Client: The target is a DUF6314 family protein, with this sequence: MERLPVHPVRDLFCYLRGTWRTTRSLLDRATGTTGTFTGMTIVGPDGARLSWHEEGRISWAGHDGTATRDYFLAPGTDPASALVVFPDGRPFHPLDLAAGSWTAQHLCSPDTYDVHYRAAGADELHIEWSVNGPHKDLLLRSVLTRKGIAE

The starting minibinder is: MRRYEVIKKNGKPPLEIIELGDYVFQLFADGTVYALDRETNKVVLEIKVPSYDGIEAAKAAREVLR

Folding the sequences together gives this model.
């Protein structure tokens, strides 16, 4: 049951482009270990695709460091949809925010990666990953806020 | 920030790079993880980890490096 605000997205590429302040929590429920990421997500044009670049600082189990992560979005069959792909071009999962929320699954046997996207507003995007398997129970919750809104 | 070598596989960059402790961990979409020594910039570990999360990959690599 959806009780949180959703923001339908007519043009996914237009919505995602820009710079987003990004915070992420990681909870490893199998061990009780927690982590955080604080940084930016930078979404820009890459030919017919969008590049999705994350960079920032991490804290995990009392250790501090830095992290980057990269994906790409290939256009889908309509303006509200895309295919998220890895840097080597392999498909990761589809994304469709026409209704303002979206759920997808990617199998990495024996584990499953479930993602939930929620566009909470024009300038706020929530992404939650759940990773479940025989030896994994991870929850990653990200909040992206378009830079320049709360500064 | 670019004080480490970024490894390319078939001309493609890693999915995730994590600099933590004495190592720089580089995760690829096929599950390959490299650990580079921060001081020498040499690869000291190459393993396969079924993960799309860089922290999980770094954790697995650190266990092997112990």
């Amino acid at each position: 049951m959806e009780r949180l605000p959703v923001h339908p997205v007519r043009d996914l590429f237009c919505y995602l482009r820009g710079t987003w302040r990004t915070t992420r929590s990681l909870l490893d429920r199998a061990t009780g270990t927690t982590g955080t990421f604080t940084g930016m997500t930078i979404v820009g044009p890459d030919g017919a695709r969008l590049s999705w670049h994350e960079e920032g600082r991490i804290s995990w189990a009392g250790h501090d460091g830095t992290a980057t992560r990269d994906y790409f979005l290939a256009p889908g069959t309509d303006p509200a949809s895309a295919l998220v792909v890895f840097p080597d071009g392999r498909p990761f999962h589809p994304l469709d925010l026409a209704a303002g929320s979206w759920t997808a699954q990617h199998l990495c046997s024996p584990d499953t990666y479930d993602v939930h996207y929620r566009a909470a507003g024009a300038d706020e995007l929530h992404i939650e990953w759940s990773v479940n398997g025989p030896h994994k129970d991870l929850l990653l919750r990200s909040v992206l806020t378009r830079k320049g809104i709360a500064e | 920030m670019r004080r480490y070598e970024v490894i390319k596989k078939n001309g493609k960059p890693p999915l995730e790079i994590i600099e933590l402790g004495d190592y720089v961990f580089q995760l690829f979409a096929d599950g390959t993880v490299y650990a580079l020594d921060r001081e020498t910039n040499k690869v000291v570990l190459e393993i396969k980890v079924p993960s799309y999360d860089g922290i999980e990959a770094a954790k697995a690599a650190r266990e092997v490096l112990r």

Consultant: All structures and binding outcomes here are computed predictions, not measurements.

Client: The first trial is L15E+E56G. Binder L15 pairs its backbone with target D70 and rests against target Y71, F86 and P87, while binder E56 touches target L138 near the like-charged D28. Do we lose affinity?

Consultant: Yes, predicted affinity falls sharply, and no reliable bound arrangement emerges. A charge may suit that nonpolar patch poorly, and glycine may loosen the binder's helix.

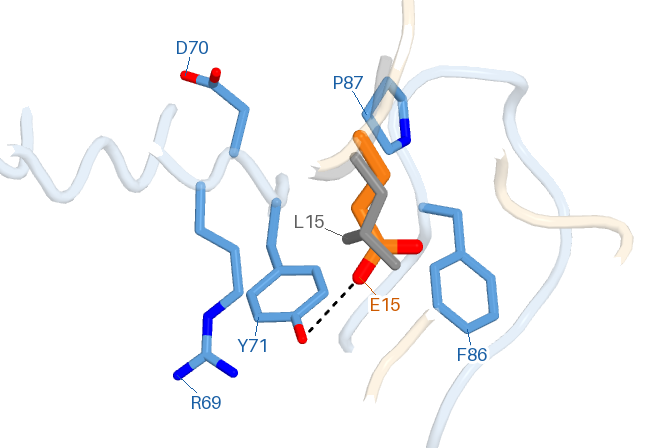
L15E is shown with the old side chain gray, the new one orange, and target residues including Y71, F86 and P87 blue. Only one of the repeated predictions is pictured each time, with dashes for its possible hydrogen bonds; only those that persist from model to model count as bonds in the text.

Client: Binder I17 pairs with the backbone of target T68. Y52, in a binder loop, sits among target F86, F92, H106, C108 and Y113. Is I17L+Y52D an upgrade over the start?

Consultant: No, it's a predicted downgrade. L17 keeps the pairing, and D52 retains hydrogen bonds to target H106 and Y113 but loses packing against F92 and H106. A small carboxylate probably fills this aromatic pocket poorly.

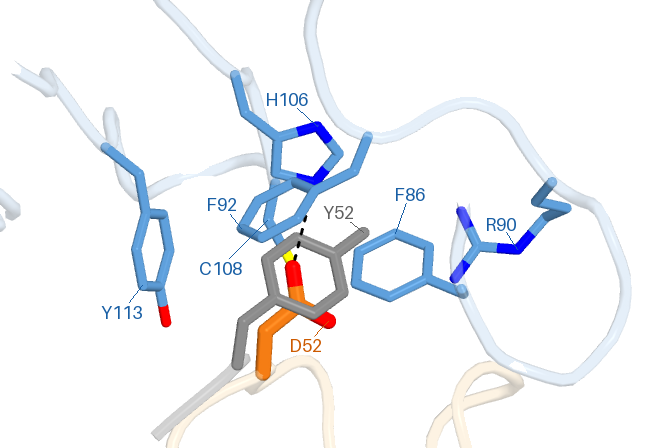
Y52D is shown among target F86, F92, H106 and Y113.

Client: I17F+A29V changes that same strand position and a loop alanine touching target F86. Is it expected to enhance or reduce affinity?

Consultant: It's expected to reduce it greatly. The binder can't be placed with confidence, so crowding by either larger side chain is only a guess.

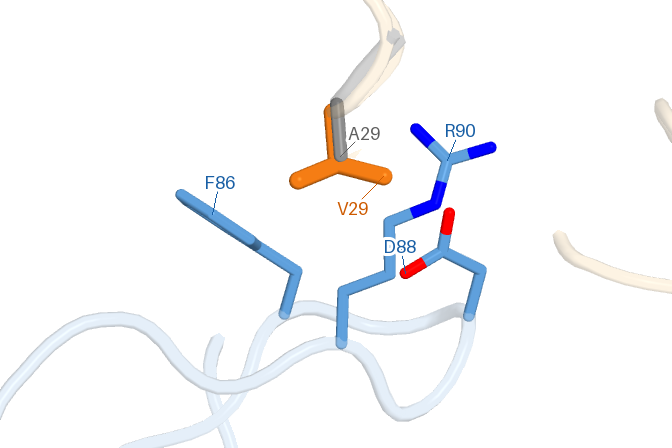
A29V is overlaid on the earlier design's pose, near target F86, D88 and R90.

Client: Y52H+E56D changes the pocket tyrosine and the helix glutamate near target D28 and L138. Is the binder improved?

Consultant: It appears so: predicted binding strengthens, and both substitutions carry forward. H52 keeps the pocket's hydrogen bonds and all its packing except with target F92. D56 trades the proximity to target D28 for a salt bridge with target K136. Better charge matching is a plausible reason, though neither substitution is tested alone.

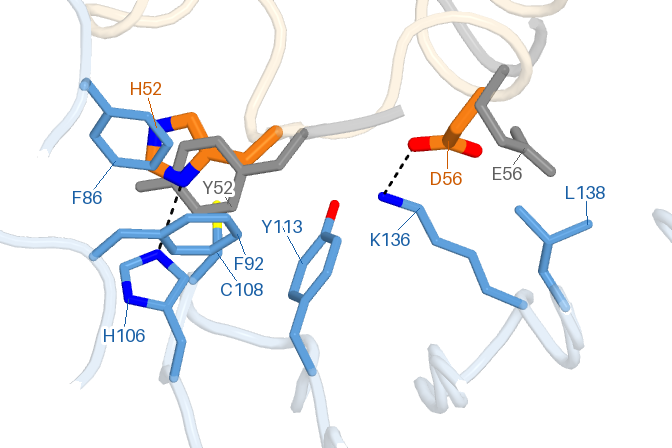
Y52H+E56D is shown with target F86, H106, Y113, K136 and L138.

Client: In the binder's loops, P14 only grazes target D70 and P87, and D30 grazes target R90. If we make P14A+D30I, do we lose affinity?

Consultant: Yes, modelled affinity falls steeply, leaving no dependable pose. Such faint contacts don't explain it. Proline and aspartate often shape turns, so the binder's own fold may suffer.

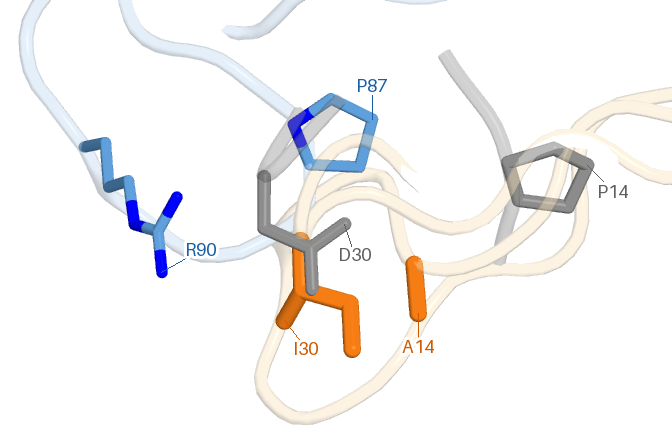
P14A+D30I is laid onto the earlier design's pose, beside target P87 and R90.

Client: L15I+E19F alters the leucine on the target's Y71, F86 and P87 patch, and a strand glutamate with both backbone pairing and another hydrogen bond to target T66. Is it an upgrade over the best design so far?

Consultant: No, it's a large predicted downgrade. Both backbone pairings survive, but I15 packs against target F86 alone, and F19 leans on target T66 without the extra hydrogen bond. Either loss could matter, suggesting that backbone pairing alone isn't enough.

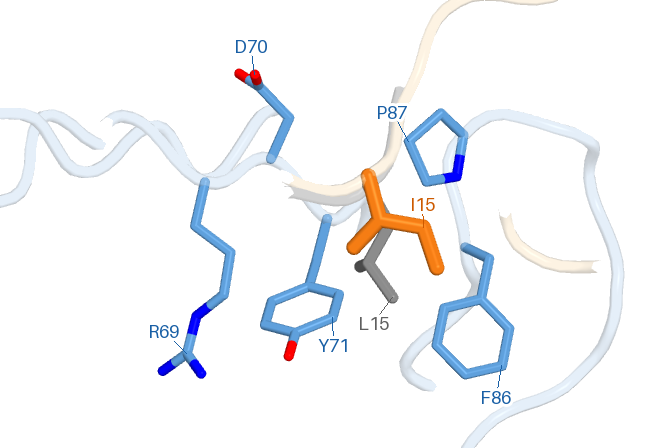
L15I is shown with target D70, Y71, F86 and P87.

Client: Binder S51 skims target C108, Y113 and K136, next to H52 in the pocket. Should we expect S51E+H52I to enhance or reduce affinity?

Consultant: Expect a large reduction. E51 stays peripheral, while I52 touches target F86, F92 and Y113 but loses the hydrogen bonds to H106 and Y113. The pocket seems to need more than hydrophobic bulk.

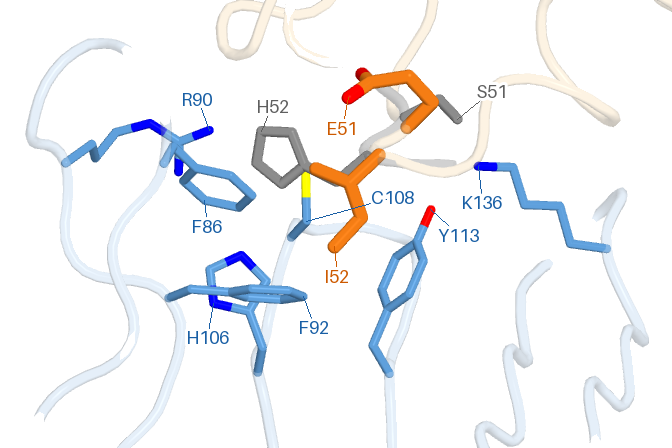
S51E+H52I is shown with target F86, F92, H106, Y113 and K136.

Client: On the binder's strand, E16 lies against target R69, and L20 against target W60, H63 and D64. Does E16D+L20D improve the binder?

Consultant: It appears not; predicted binding worsens. D16 gains a salt bridge to target R69, and D20 hydrogen-bonds to target H63 but leaves W60 and D64. Losing the leucine's packing may outweigh both polar gains.

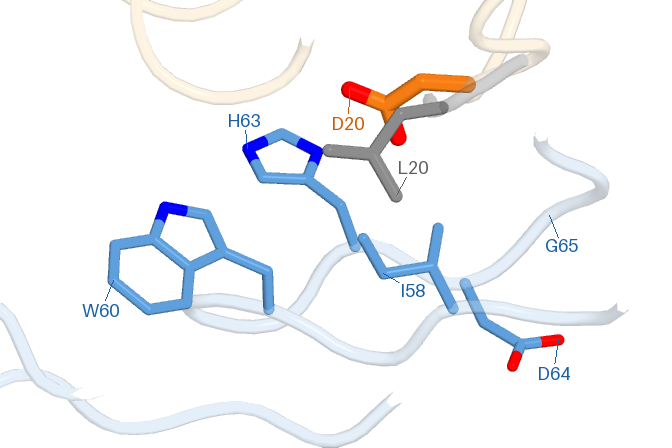
L20D is shown beside target W60, H63 and D64.

Client: Binder D53 brushes target Y113, L138 and L140, and I55, on the helix, meets target L26, I58 and W60. Is D53S+I55E an upgrade?

Consultant: No, it's a downgrade in the predictions. S53 makes little contact. E55 keeps the same neighbours and adds a backbone hydrogen bond with target W60, but holding a charge among those hydrophobic side chains is probably costly.

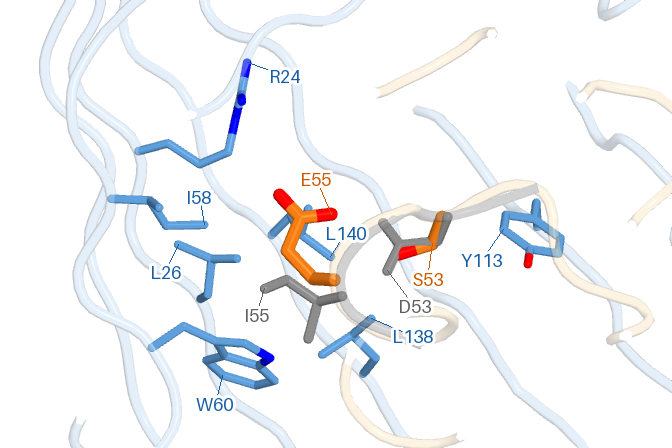
D53S+I55E is shown with target L26, I58, W60, Y113 and L138.

Client: L15K+E16D changes the leucine against target Y71, F86 and P87, and the glutamate against target R69. Do we lose affinity?

Consultant: Yes, computed affinity falls. K15 keeps target F86 and P87 but not Y71, and D16 touches target R69, this time without a salt bridge. Lysine's charge may be unwelcome on the nonpolar patch, though E16D could contribute.

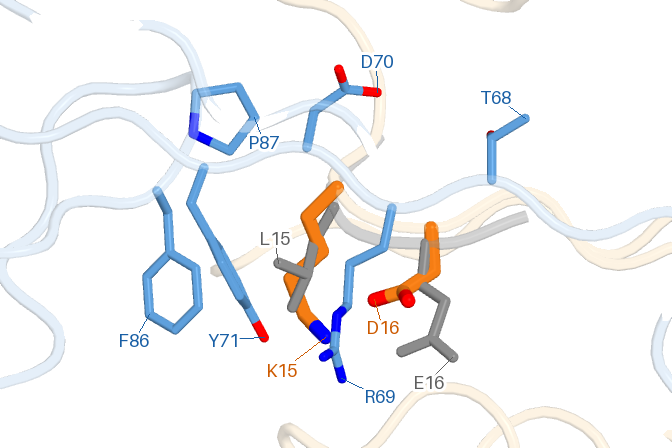
L15K+E16D is shown with target R69, Y71, F86 and P87.

Client: Binder K12 rests on target D88, and D53 has only light contact with target Y113, L138 and L140. Is K12Y+D53E expected to be affinity-enhancing or affinity-reducing?

Consultant: It's expected to be enhancing, and this becomes the best design so far. Y12 still rests on target D88, while E53 forms a salt bridge with target R69 and packs against L140. Glutamate's extra reach likely helps, although the tyrosine may share the credit.

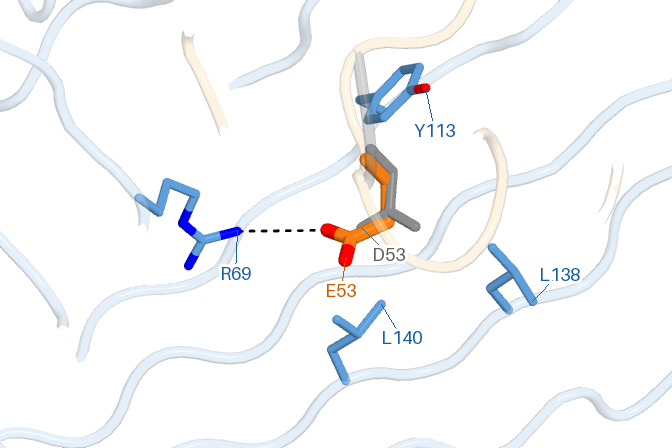
D53E is shown with target R69, Y113, L138 and L140.

Client: L15Y+R62L replaces the leucine on the patch around target F86 and a helix arginine that hardly reaches target H63. Is the binder improved?

Consultant: It appears not; predicted binding is about the same, so neither is kept. Y15 holds target D70, F86 and P87 without Y71, and L62 has no steady partner. The contact with target Y71 therefore looks dispensable.

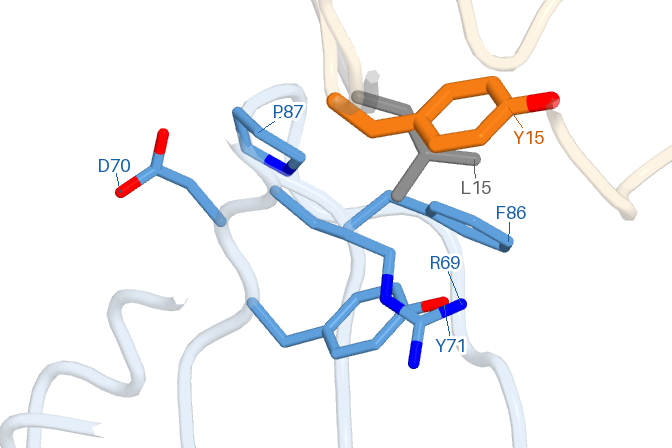
L15Y is shown beside target Y71, F86 and P87.

Client: Binder P13 sits against target P87, and E19 hydrogen-bonds to target T66. If we make P13F+E19D, do we lose affinity?

Consultant: Yes, predicted affinity drops heavily, and the binder's placement becomes uncertain. Removing proline may relax the loop before the strand, or aspartate may be too short for glutamate's hydrogen bond.

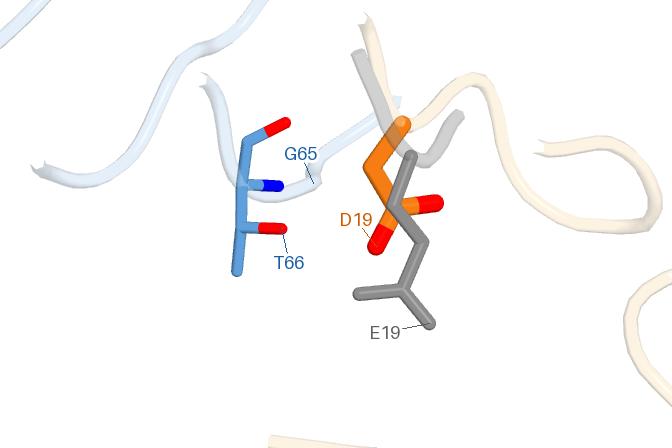
E19D is superimposed on the earlier design's pose, by target G65 and T66.

Client: Binder I17 pairs with target T68, and H52 hydrogen-bonds to target H106 and Y113. Is I17F+H52W an upgrade over the best design so far?

Consultant: No, it's a major predicted downgrade. F17 keeps its pairing. W52 contacts target Y71, F86, F92 and Y113 but loses both hydrogen bonds and the C108 contact. The larger ring probably can't sit as histidine does, though I17F also appears in an earlier large loss.

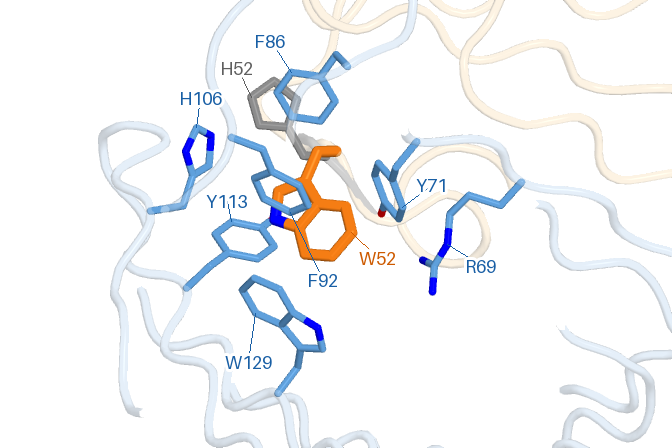
H52W is shown among target Y71, F86, F92, H106 and Y113.

Client: Binder L20 touches target W60, H63 and D64, and D56 bridges to target K136. Is L20D+D56E expected to enhance or reduce affinity?

Consultant: It's expected to reduce it severely, with no trustworthy complex to inspect. It may give up the leucine's packing while returning a negative charge to the vicinity of target D28.

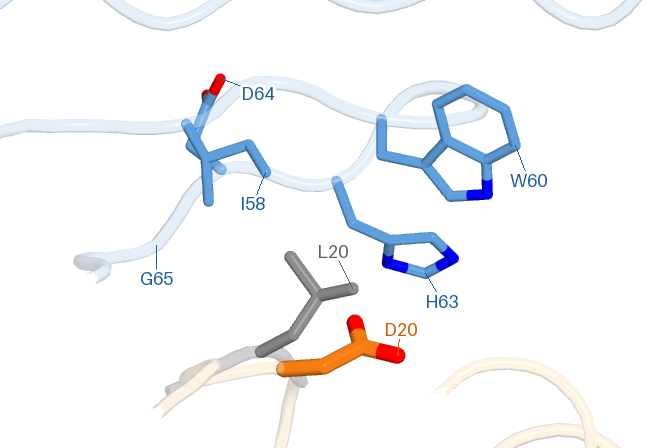
L20D is placed on the earlier design's pose, near target W60, H63 and D64.

Client: Binder P50 makes a backbone hydrogen bond to target K136, and H52 bonds to target H106 and Y113. Is the binder improved by P50E+H52F?

Consultant: It appears not; modelled binding worsens. E50 keeps its backbone bond, and F52 preserves histidine's contacts except the hydrogen bond to target H106. That points to the value of a polar ring, although losing proline's rigidity could also matter.

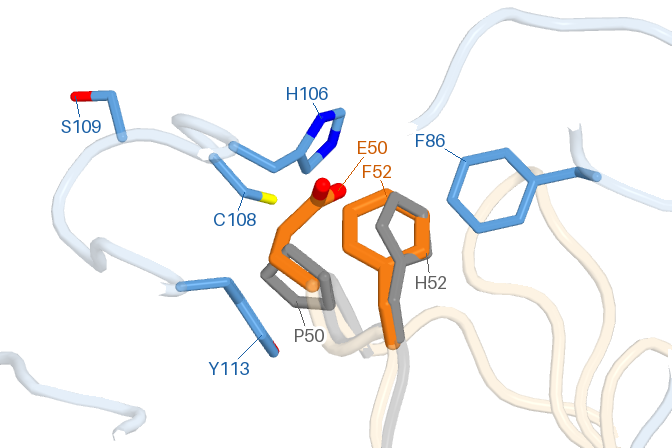
P50E+H52F is shown with target F86, H106, C108 and Y113.

Client: Binder I17 pairs with target T68, and I18 leans on target I58. If we make I17L+I18Q, do we lose affinity?

Consultant: Yes, predicted affinity falls a long way, and the pose is unresolved. Isoleucine favors strands, so replacing both may weaken the pairing edge, and glutamine is a poorer partner for target I58.

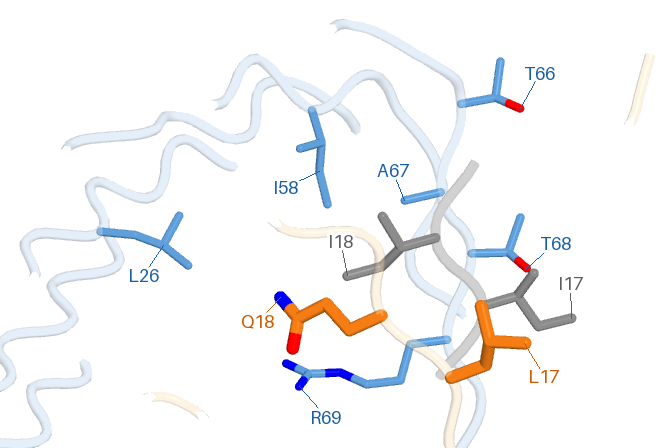
I17L+I18Q is shown with target I58, A67 and T68.

Client: E19I+L20I changes the glutamate bonded to target T66 and the leucine against target W60, H63 and D64. Is it an upgrade?

Consultant: No, it's a steep computed downgrade, without a convincing bound structure. The I19 side chain can't hydrogen-bond, and branching nearer the backbone may spoil the fit at binder position 20.

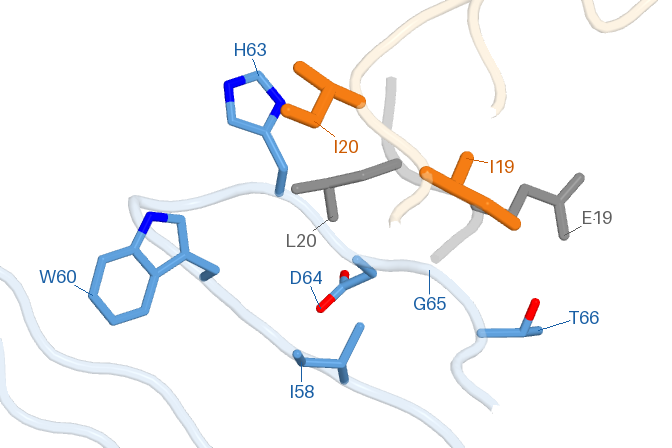
E19I+L20I is overlaid on the earlier design's pose, with target W60, H63, D64 and T66.

Client: L20F+S51K changes that same leucine beside target W60, and a serine that now hydrogen-bonds to target Y113. Is it expected to be enhancing or reducing?

Consultant: It's expected to be strongly reducing, and the new contacts are too uncertain to read. Phenylalanine may be too bulky, and lysine may forfeit serine's hydrogen bond.

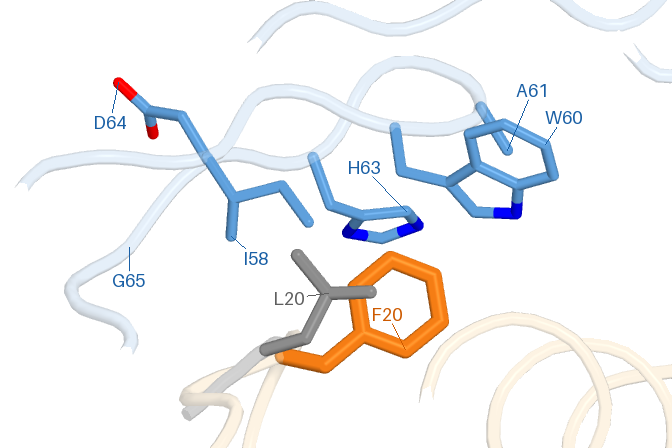
L20F is shown with target I58, W60, H63 and D64.

Client: Which design comes out best overall?

Consultant: The one carrying K12Y+Y52H+D53E+E56D, which has a confidently modelled interface and is predicted to bind far better than the start: MRRYEVIKKNGYPPLEIIELGDYVFQLFADGTVYALDRETNKVVLEIKVPSHEGIDAAKAAREVLR

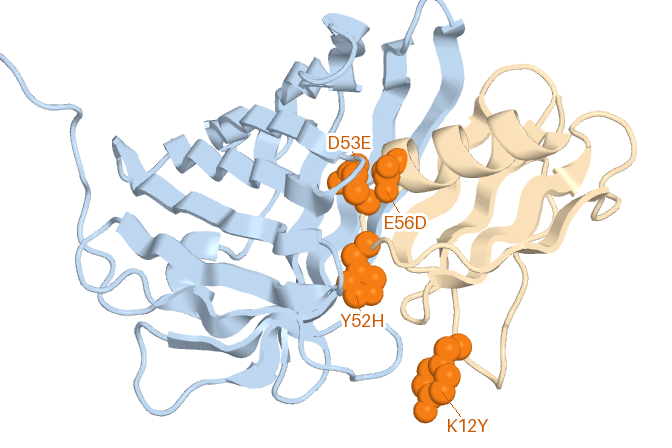
The whole final complex is shown with the target pale blue, the binder pale orange, and the side chains that differ from the start as orange spheres.

Client: What does this target want from a binder?

Consultant: The predictions favor a binder strand whose positions 15, 17 and 19 pair with the backbone of target D70, T68 and T66. Along it, they favor leucine or tyrosine at 15 against target F86 and P87, isoleucines at 17 and 18, glutamate at 19, and leucine at 20 beside target W60.

At binder position 52, they favor a ring that can both pack and hydrogen-bond to target H106, as histidine does. Binder 55 is best left hydrophobic against target L26 and W60. Around these, charges are matched: binder E53 with target R69, binder D56 with target K136, and binder K59 with target D28.

Because the substitutions come in pairs, each individual preference is an inference. Still, the predictions argue against charges at binder 15, 20 and 55, against aspartate, isoleucine, phenylalanine or tryptophan at 52, and against replacing the loop prolines. Even swapping leucine and isoleucine along the strand deserves caution.